# Shaping a minibinder for an MmcQ/YjbR family protein

An isoleucine sits among leucines and glutamates on a helix of the target, an MmcQ/YjbR family DNA-binding protein from Alphaproteobacteria. This helix and a second one form most of the site facing a 63-residue, three-helix minibinder. None of these binders has been made or tested, so all structures and binding effects are predictions.

Target sequence: MSSQSVLEVAFGRIVKLAEARGLPEVVVSTSYRTPSLKVRSKHFVRLKDPETLVLHCPSEQKALLMEISPEIYFETPHYVGQPAVLIRLDAIEDEELALRLEDAWRFKAPGTLAR

Starting binder: MSSLRRALRRYLRDNPRPSKRELIQTFLQISRHHRGNGSATAADMMELARELRREIERRERAA

Each variant is built on and compared with the current lead, initially the starting binder. All mutations are in the binder, and every residue mentioned with a number of 60 or above belongs to the target.

## Helix 2 and its neighbors on helix 3

Problem: Would Gln25 to Gly, in helix 2, disrupt binding to the target?

Solution: Yes, predicted binding weakens. Gln25 rests against target Leu99 and hydrogen-bonds to Arg100. Glycine keeps neither contact, and binder Leu28 loses touch with Leu65. The position probably needs a side chain that reaches across the interface.

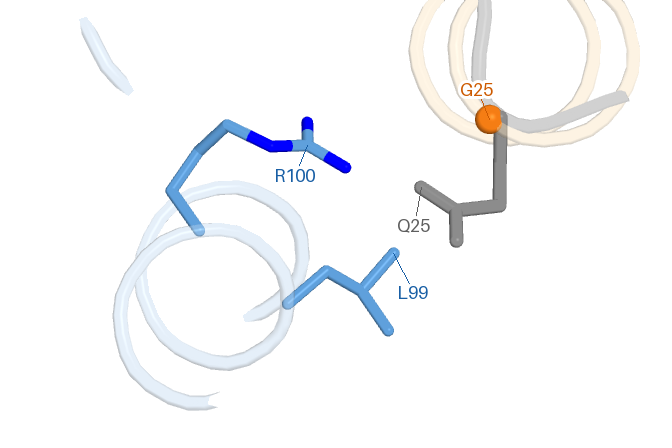
Gln25 to Gly near target Leu99 and Arg100, with the old side chain gray, the new one orange and target residues blue. Throughout, dashed lines are the polar contacts of just the one model drawn; some don't hold up in repeat predictions, and the text doesn't count them.

Problem: In the computational model, does Ile24 to Tyr with Phe27 to Ile tighten or loosen the complex?

Solution: It loosens the complex greatly. In the lead, both helix 2 residues touch target Ile68, and Phe27 also meets Leu64. The variant cannot be placed reliably, which may reflect a poorer fit over this nonpolar patch.

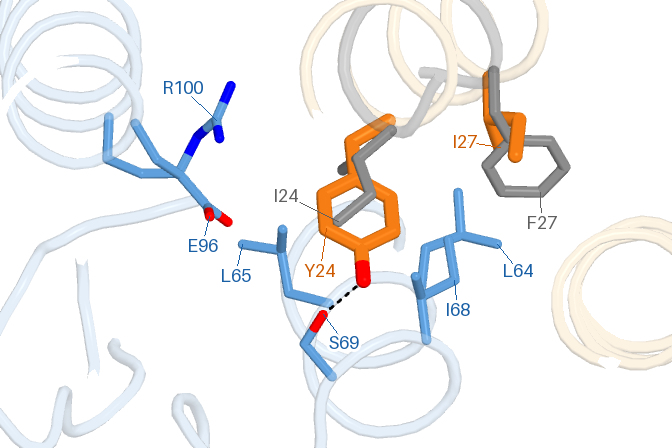
Ile24 to Tyr and Phe27 to Ile, with target residues including Leu64 and Ile68.

Problem: Is binding preserved with Arg21 to His and Met46 to Phe?

Solution: Yes, it is predicted to be essentially preserved. On helix 2, histidine keeps arginine's contacts with target Glu95 and Glu96, gives up Leu99 and hydrogen-bonds to Glu93. On helix 3, phenylalanine keeps Ala63 and Leu64 but loses Glu67. These exchanges may balance, and neither mutation is kept.

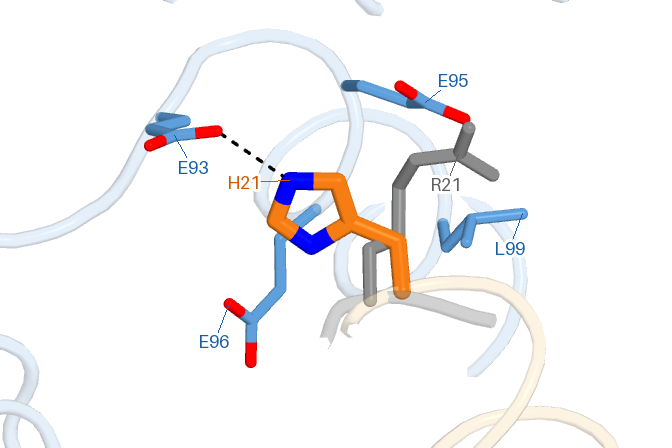
Arg21 to His beside target Glu93, Glu95, Glu96 and Leu99.

Problem: Would Phe27 to Val with Ala49 to Met make a stronger or a weaker candidate?

Solution: Much weaker, by prediction. Phe27 on helix 2 covers target Leu64 and Ile68, while Ala49 on helix 3 sits against Glu67 and Ile68. Shrinking one and enlarging the other plausibly spoils their shared surface, though there is no dependable structure to confirm it.

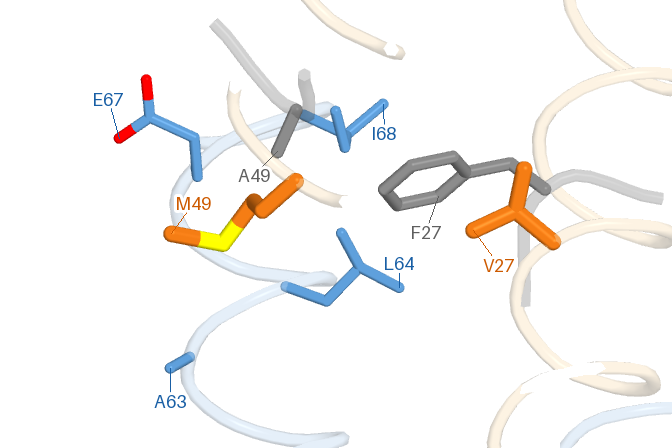
Phe27 to Val and Ala49 to Met around target Ala63, Leu64, Glu67 and Ile68.

Problem: After Arg32 to Leu and Arg50 to Asn, how well does this binder bind?

Solution: Far less well, the model suggests. Arg32 on helix 2 only grazes target Gln61, and Arg50 on helix 3 lies against Glu67. Losing two positive charges near an acidic surface could matter, but the variant's placement is uncertain and these modest contacts do not explain so large a drop.

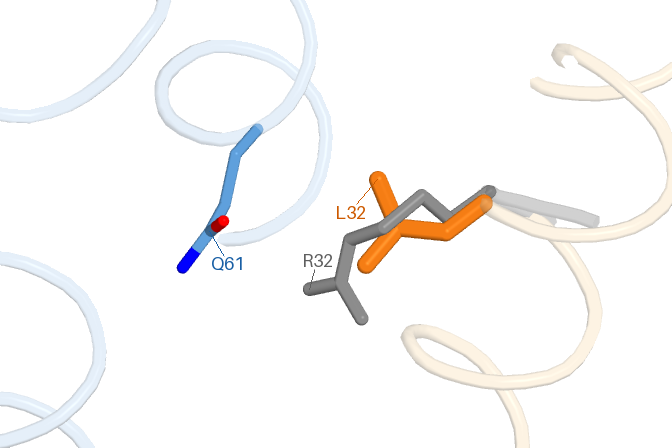
Arg32 to Leu near target Gln61, with the variant laid onto the lead's pose.

Problem: Would Ile24 to Tyr alone disrupt binding?

Solution: Yes, predicted binding is severely disrupted. Tyrosine still touches target Ile68 and adds a hydrogen bond to its backbone, and binder Leu28 now reaches Ile68 too. However, binder Ala49 loses Ile68 and Arg21 loses Leu99. The large ring seems to unsettle the surrounding fit, at a cost the hydrogen bond cannot repay.

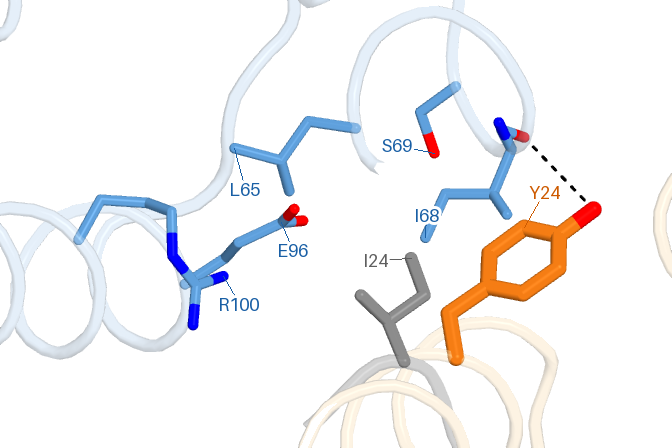
Ile24 to Tyr among target Leu65, Ile68, Ser69, Glu96 and Arg100.

Problem: In the model, does Gln25 to Ser tighten or loosen the complex?

Solution: It loosens the complex. Serine is polar like glutamine but only skims target Leu99 and Arg100, and binder Arg21 also parts from Leu99. As with glycine, insufficient reach is the likely cause.

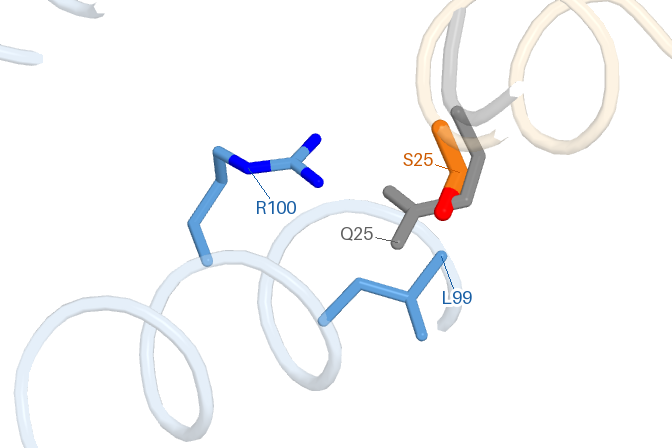
Gln25 to Ser opposite target Leu99 and Arg100.

Problem: Is binding preserved with Ile24 to Pro and Leu28 to Ile?

Solution: No, predicted binding is sharply reduced. The original helix 2 pair covers target Ile68, Leu64 and Leu65, whereas the variant finds no convincing arrangement. Proline can distort a helix and isoleucine branches closer to the backbone than leucine, so either could contribute.

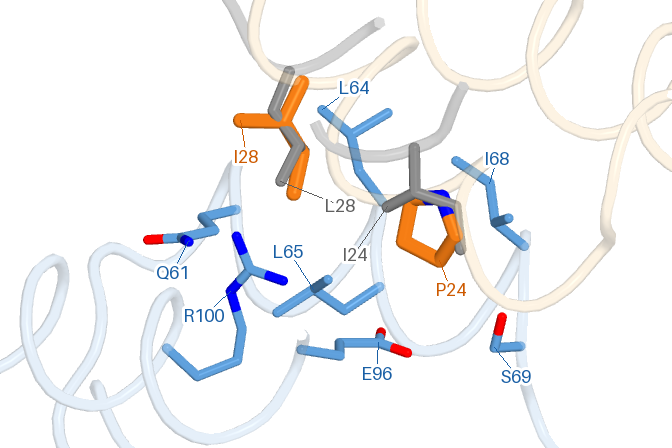
Ile24 to Pro and Leu28 to Ile, with target residues including Leu64, Leu65 and Ile68.

## The ends of helix 2 and outlying positions

Problem: Would Arg35 to Lys, in helix 2, make a stronger or a weaker candidate?

Solution: Neither; it seems equivalent in the model. Lysine reproduces arginine's packing and salt bridge with target Glu60, suggesting that either long, positive side chain serves. The lead keeps arginine.

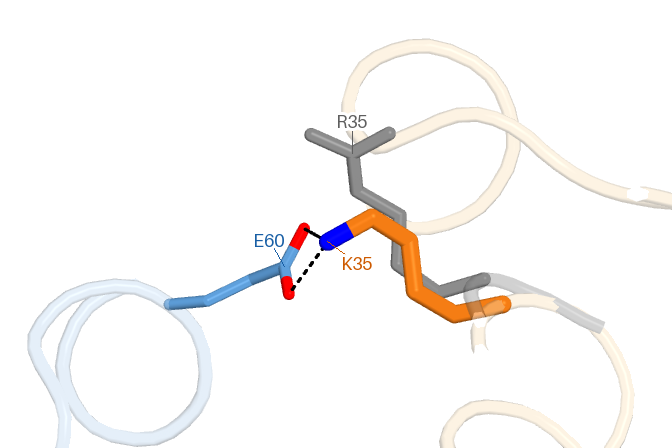
Arg35 to Lys beside target Glu60.

Problem: After Ser3 to Pro and Pro18 to Ala, how well does this binder bind?

Solution: Better than before, by prediction, and this variant becomes the current lead. Position 3 in helix 1 and position 18 in the following loop make no lasting target contact before or after. Elsewhere, binder Lys20 gains a hydrogen bond to Ser69 and Leu28 loses Leu65. An indirect effect on helix 2 is possible, but neither mutation can be credited alone.

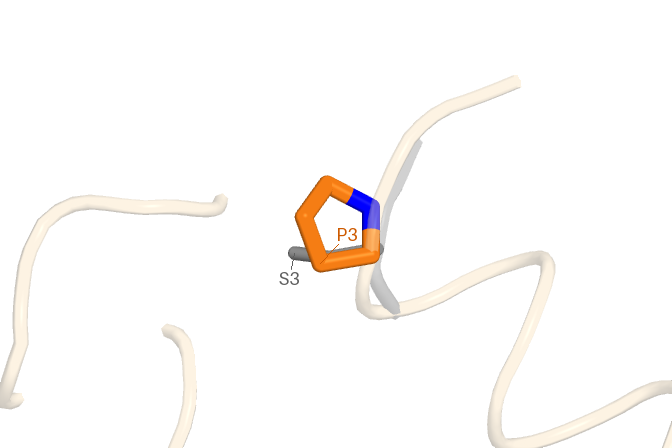
Ser3 to Pro, with no target residue close enough to be drawn.

Problem: Would Arg21 to Ile with Arg35 to Pro disrupt binding?

Solution: Yes, modelled binding is weaker. Isoleucine stays against target Glu95 and Glu96 but lacks the Leu99 contact and Glu95 salt bridge that Arg21 makes in this lead. Proline abandons Glu60, as does binder Met45, and Lys20 loses its bond to Ser69. New polar links from binder Arg32 to Gln61 and Asp103, and from Arg50 to Glu67, apparently fail to compensate.

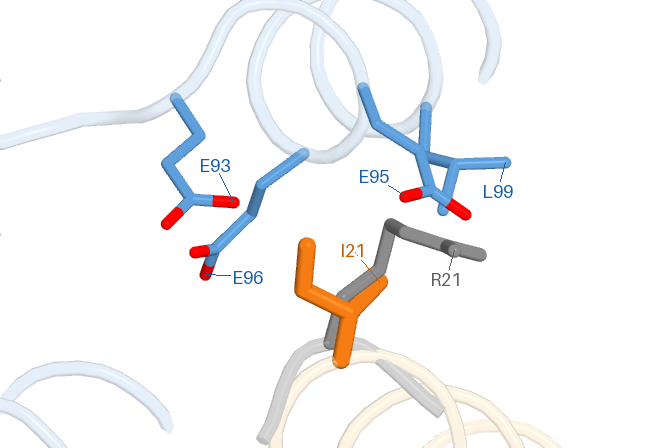
Arg21 to Ile near target Glu93, Glu95, Glu96 and Leu99.

## The nonpolar center and its acidic border

Problem: In the model, does Leu28 to Glu with Leu52 to Ile tighten or loosen the complex?

Solution: It loosens the complex drastically. In the lead, Leu28 meets target Gln61 and Leu64, and Leu52 on helix 3 meets Ile68. The variant has no trustworthy bound structure. Placing a charge against Leu64 is probably costly, although the reshaped position 52 may share the blame.

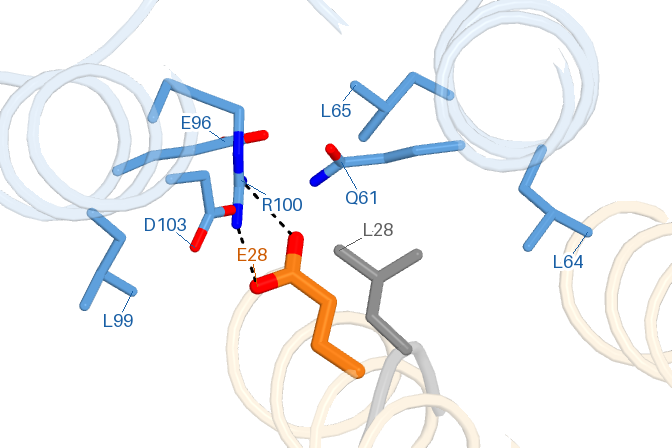
Leu28 to Glu, with target residues including Gln61, Leu64 and Leu65.

Problem: Is binding preserved in the Ala42 to Asp variant?

Solution: Yes, essentially preserved in the prediction. This helix 3 alanine only brushes target Glu60, and aspartate makes no consistent contact, so the position looks peripheral. Binder Arg50 gains a salt bridge to Glu67 while Met45 loses Glu60. The lead is unchanged.

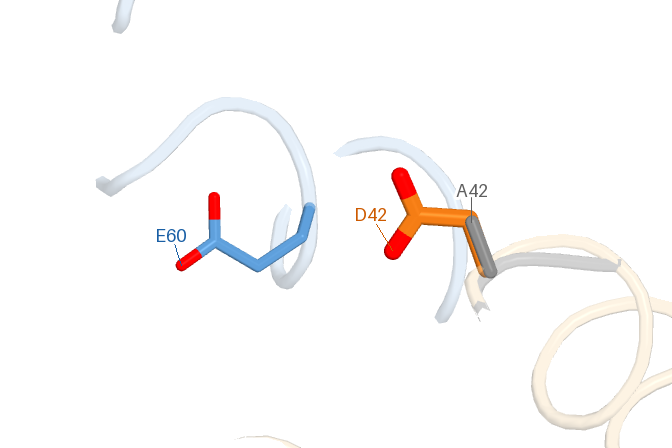
Ala42 to Asp near target Glu60.

Problem: Would the Arg21 to Ala variant be a stronger or a weaker candidate?

Solution: Stronger, the model indicates, and it becomes the current lead. Alanine still lies against target Glu95 and Glu96, though it gives up Leu99 and the Glu95 salt bridge. Binder Ser19 now hydrogen-bonds to Glu95 and Arg50 pairs with Glu67, while binder Glu22 comes near the like-charged Glu95. A small side chain may let this end of helix 2 settle more comfortably.

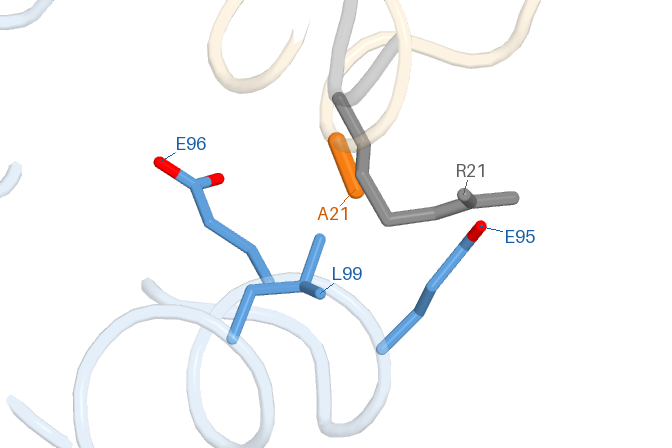
Arg21 to Ala facing target Glu95, Glu96 and Leu99.

Problem: After Leu28 to Asn and Ser31 to Val, both in helix 2, how well does this binder bind?

Solution: It is expected to bind far less well. Asparagine makes only glancing contacts where leucine presses on target Gln61 and Leu64, although valine meets Leu64 more fully than serine does. Binder Met46 loses Leu64, and Arg53 trades Pro70 for polar bonds to Glu67. As with the glutamate variant, this hints that position 28 needs leucine's nonpolar shape.

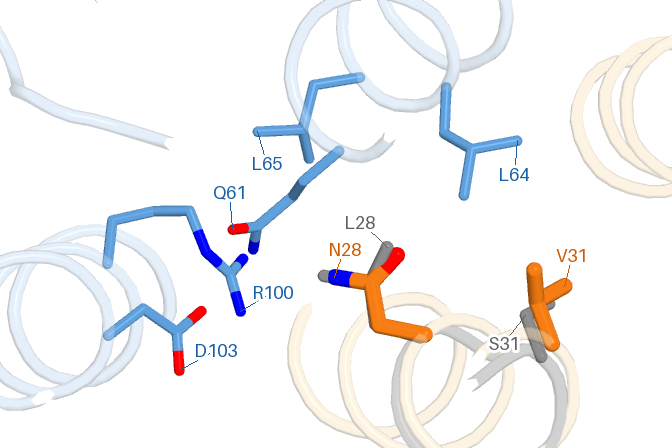
Leu28 to Asn and Ser31 to Val among target Gln61, Leu64, Leu65, Arg100 and Asp103.

Problem: Would Glu22 to His with Ala42 to Arg disrupt binding?

Solution: No, predicted binding looks undisturbed. On helix 2, histidine replaces a close approach of like charges with a hydrogen bond to target Glu95, while Arg42 merely grazes Glu60 and Ala63. Binder Gln25 gains a hydrogen bond to Asp103, but Met45 loses Glu60 and Met46 loses Leu64. Gains and losses may cancel, and neither mutation is kept.

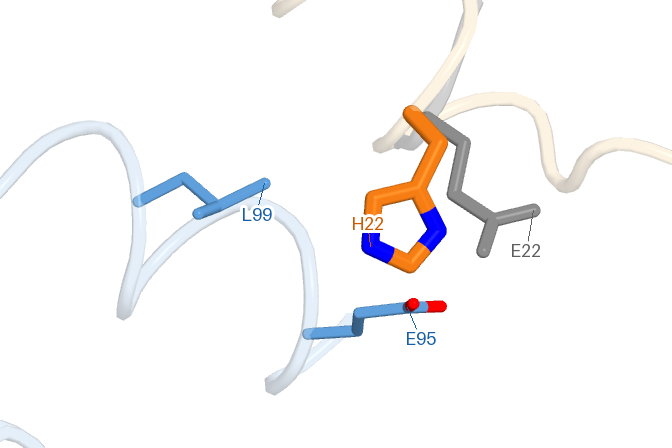
Glu22 to His beside target Glu95 and Leu99.

## Across the faces of helices 2 and 3

Problem: In the model, does Arg35 to His with Ala49 to Trp tighten or loosen the complex?

Solution: It loosens the complex greatly. Histidine touches target Glu60 without the salt bridge, and tryptophan keeps Ile68 but loses Glu67. Binder Leu28 gains Leu65, yet Lys20 loses Ser69 and Glu71, and Ala21 loses Glu96. Such distant losses suggest that the bulky ring shifts the binder, though the two mutations are not separated.

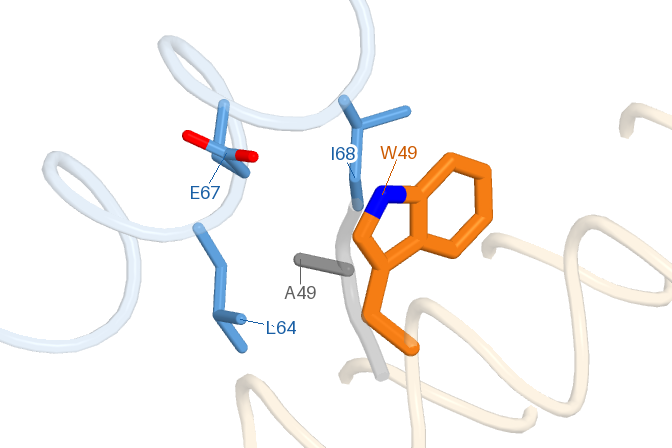
Ala49 to Trp near target Leu64, Glu67 and Ile68.

Problem: Is binding preserved in the Gln25 to Leu variant?

Solution: Yes, computed binding is about the same, and the lead keeps glutamine. Leucine holds on to target Leu99 without the Arg100 hydrogen bond, and binder Arg50 loses its salt bridge to Glu67. Set beside glycine and serine, this suggests that packing against Leu99 matters more than the hydrogen bond.

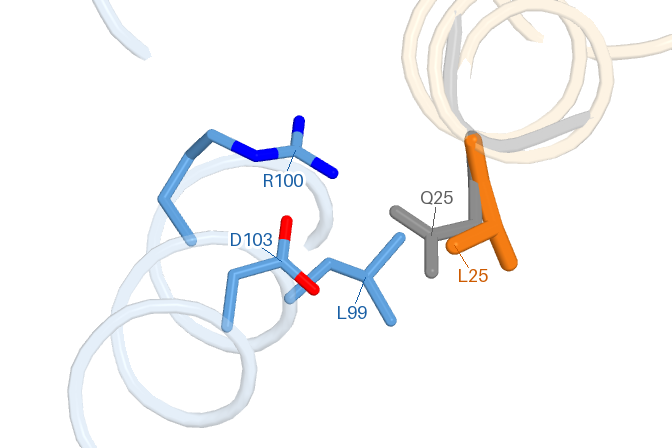
Gln25 to Leu opposite target Leu99, Arg100 and Asp103.

Problem: Would Met45 to Ser with Arg50 to Leu, both in helix 3, make a stronger or a weaker candidate?

Solution: Neither; it is predicted to be equivalent, and the lead stands. Serine scarcely reaches methionine's partners, target Glu60 and Leu64, while leucine lies against Glu67 without arginine's salt bridge. Both positions appear tolerant despite being at the interface.

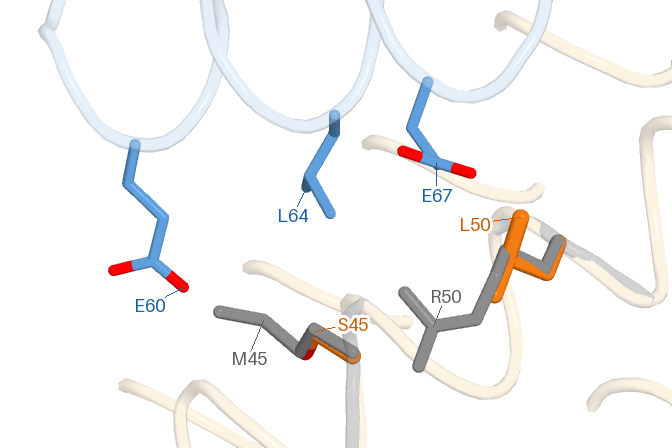
Met45 to Ser and Arg50 to Leu near target Glu60, Leu64 and Glu67.

## The whole interface

The best design overall carries Ser3 to Pro, Pro18 to Ala and Arg21 to Ala. It is predicted to bind far better than the starting binder, and its interface is modelled with confidence.

Final binder: MSPLRRALRRYLRDNPRASKAELIQTFLQISRHHRGNGSATAADMMELARELRREIERRERAA

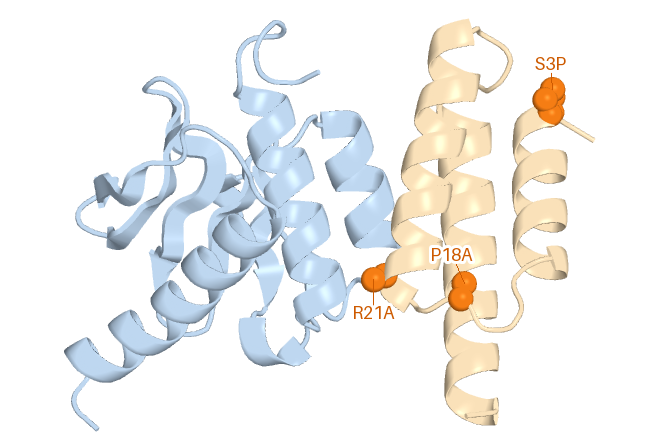
The final complex, with the target pale blue, the binder pale orange and side chains that differ from the start as orange spheres.

The predictions favor a closely fitted nonpolar surface over target Leu64 and Ile68, supplied by binder Ile24, Phe27, Leu28, Met46, Ala49 and Leu52. Tyrosine at 24 is unfavorable on its own. The case for an aromatic ring at 27, leucine at 28 and a small residue at 49 is less direct, since it rests on paired mutations.

Along the target's other helix, the predictions favor alanine over arginine at binder position 21, and a side chain at 25 long enough to reach Leu99, such as glutamine or leucine. At the edges, binder Lys20 pairs with Glu71, and arginine or lysine at 35 pairs with Glu60. Binder Pro3 and Ala18 are favored together, while positions 22, 42, 45 and 46 accept the replacements tried.

The changes to avoid, by these predictions, are added bulk against target Ile68, polar residues at binder position 28, very short side chains at 25, and probably proline within helix 2. An extra hydrogen bond or salt bridge is not expected to make up for a poorly fitted center.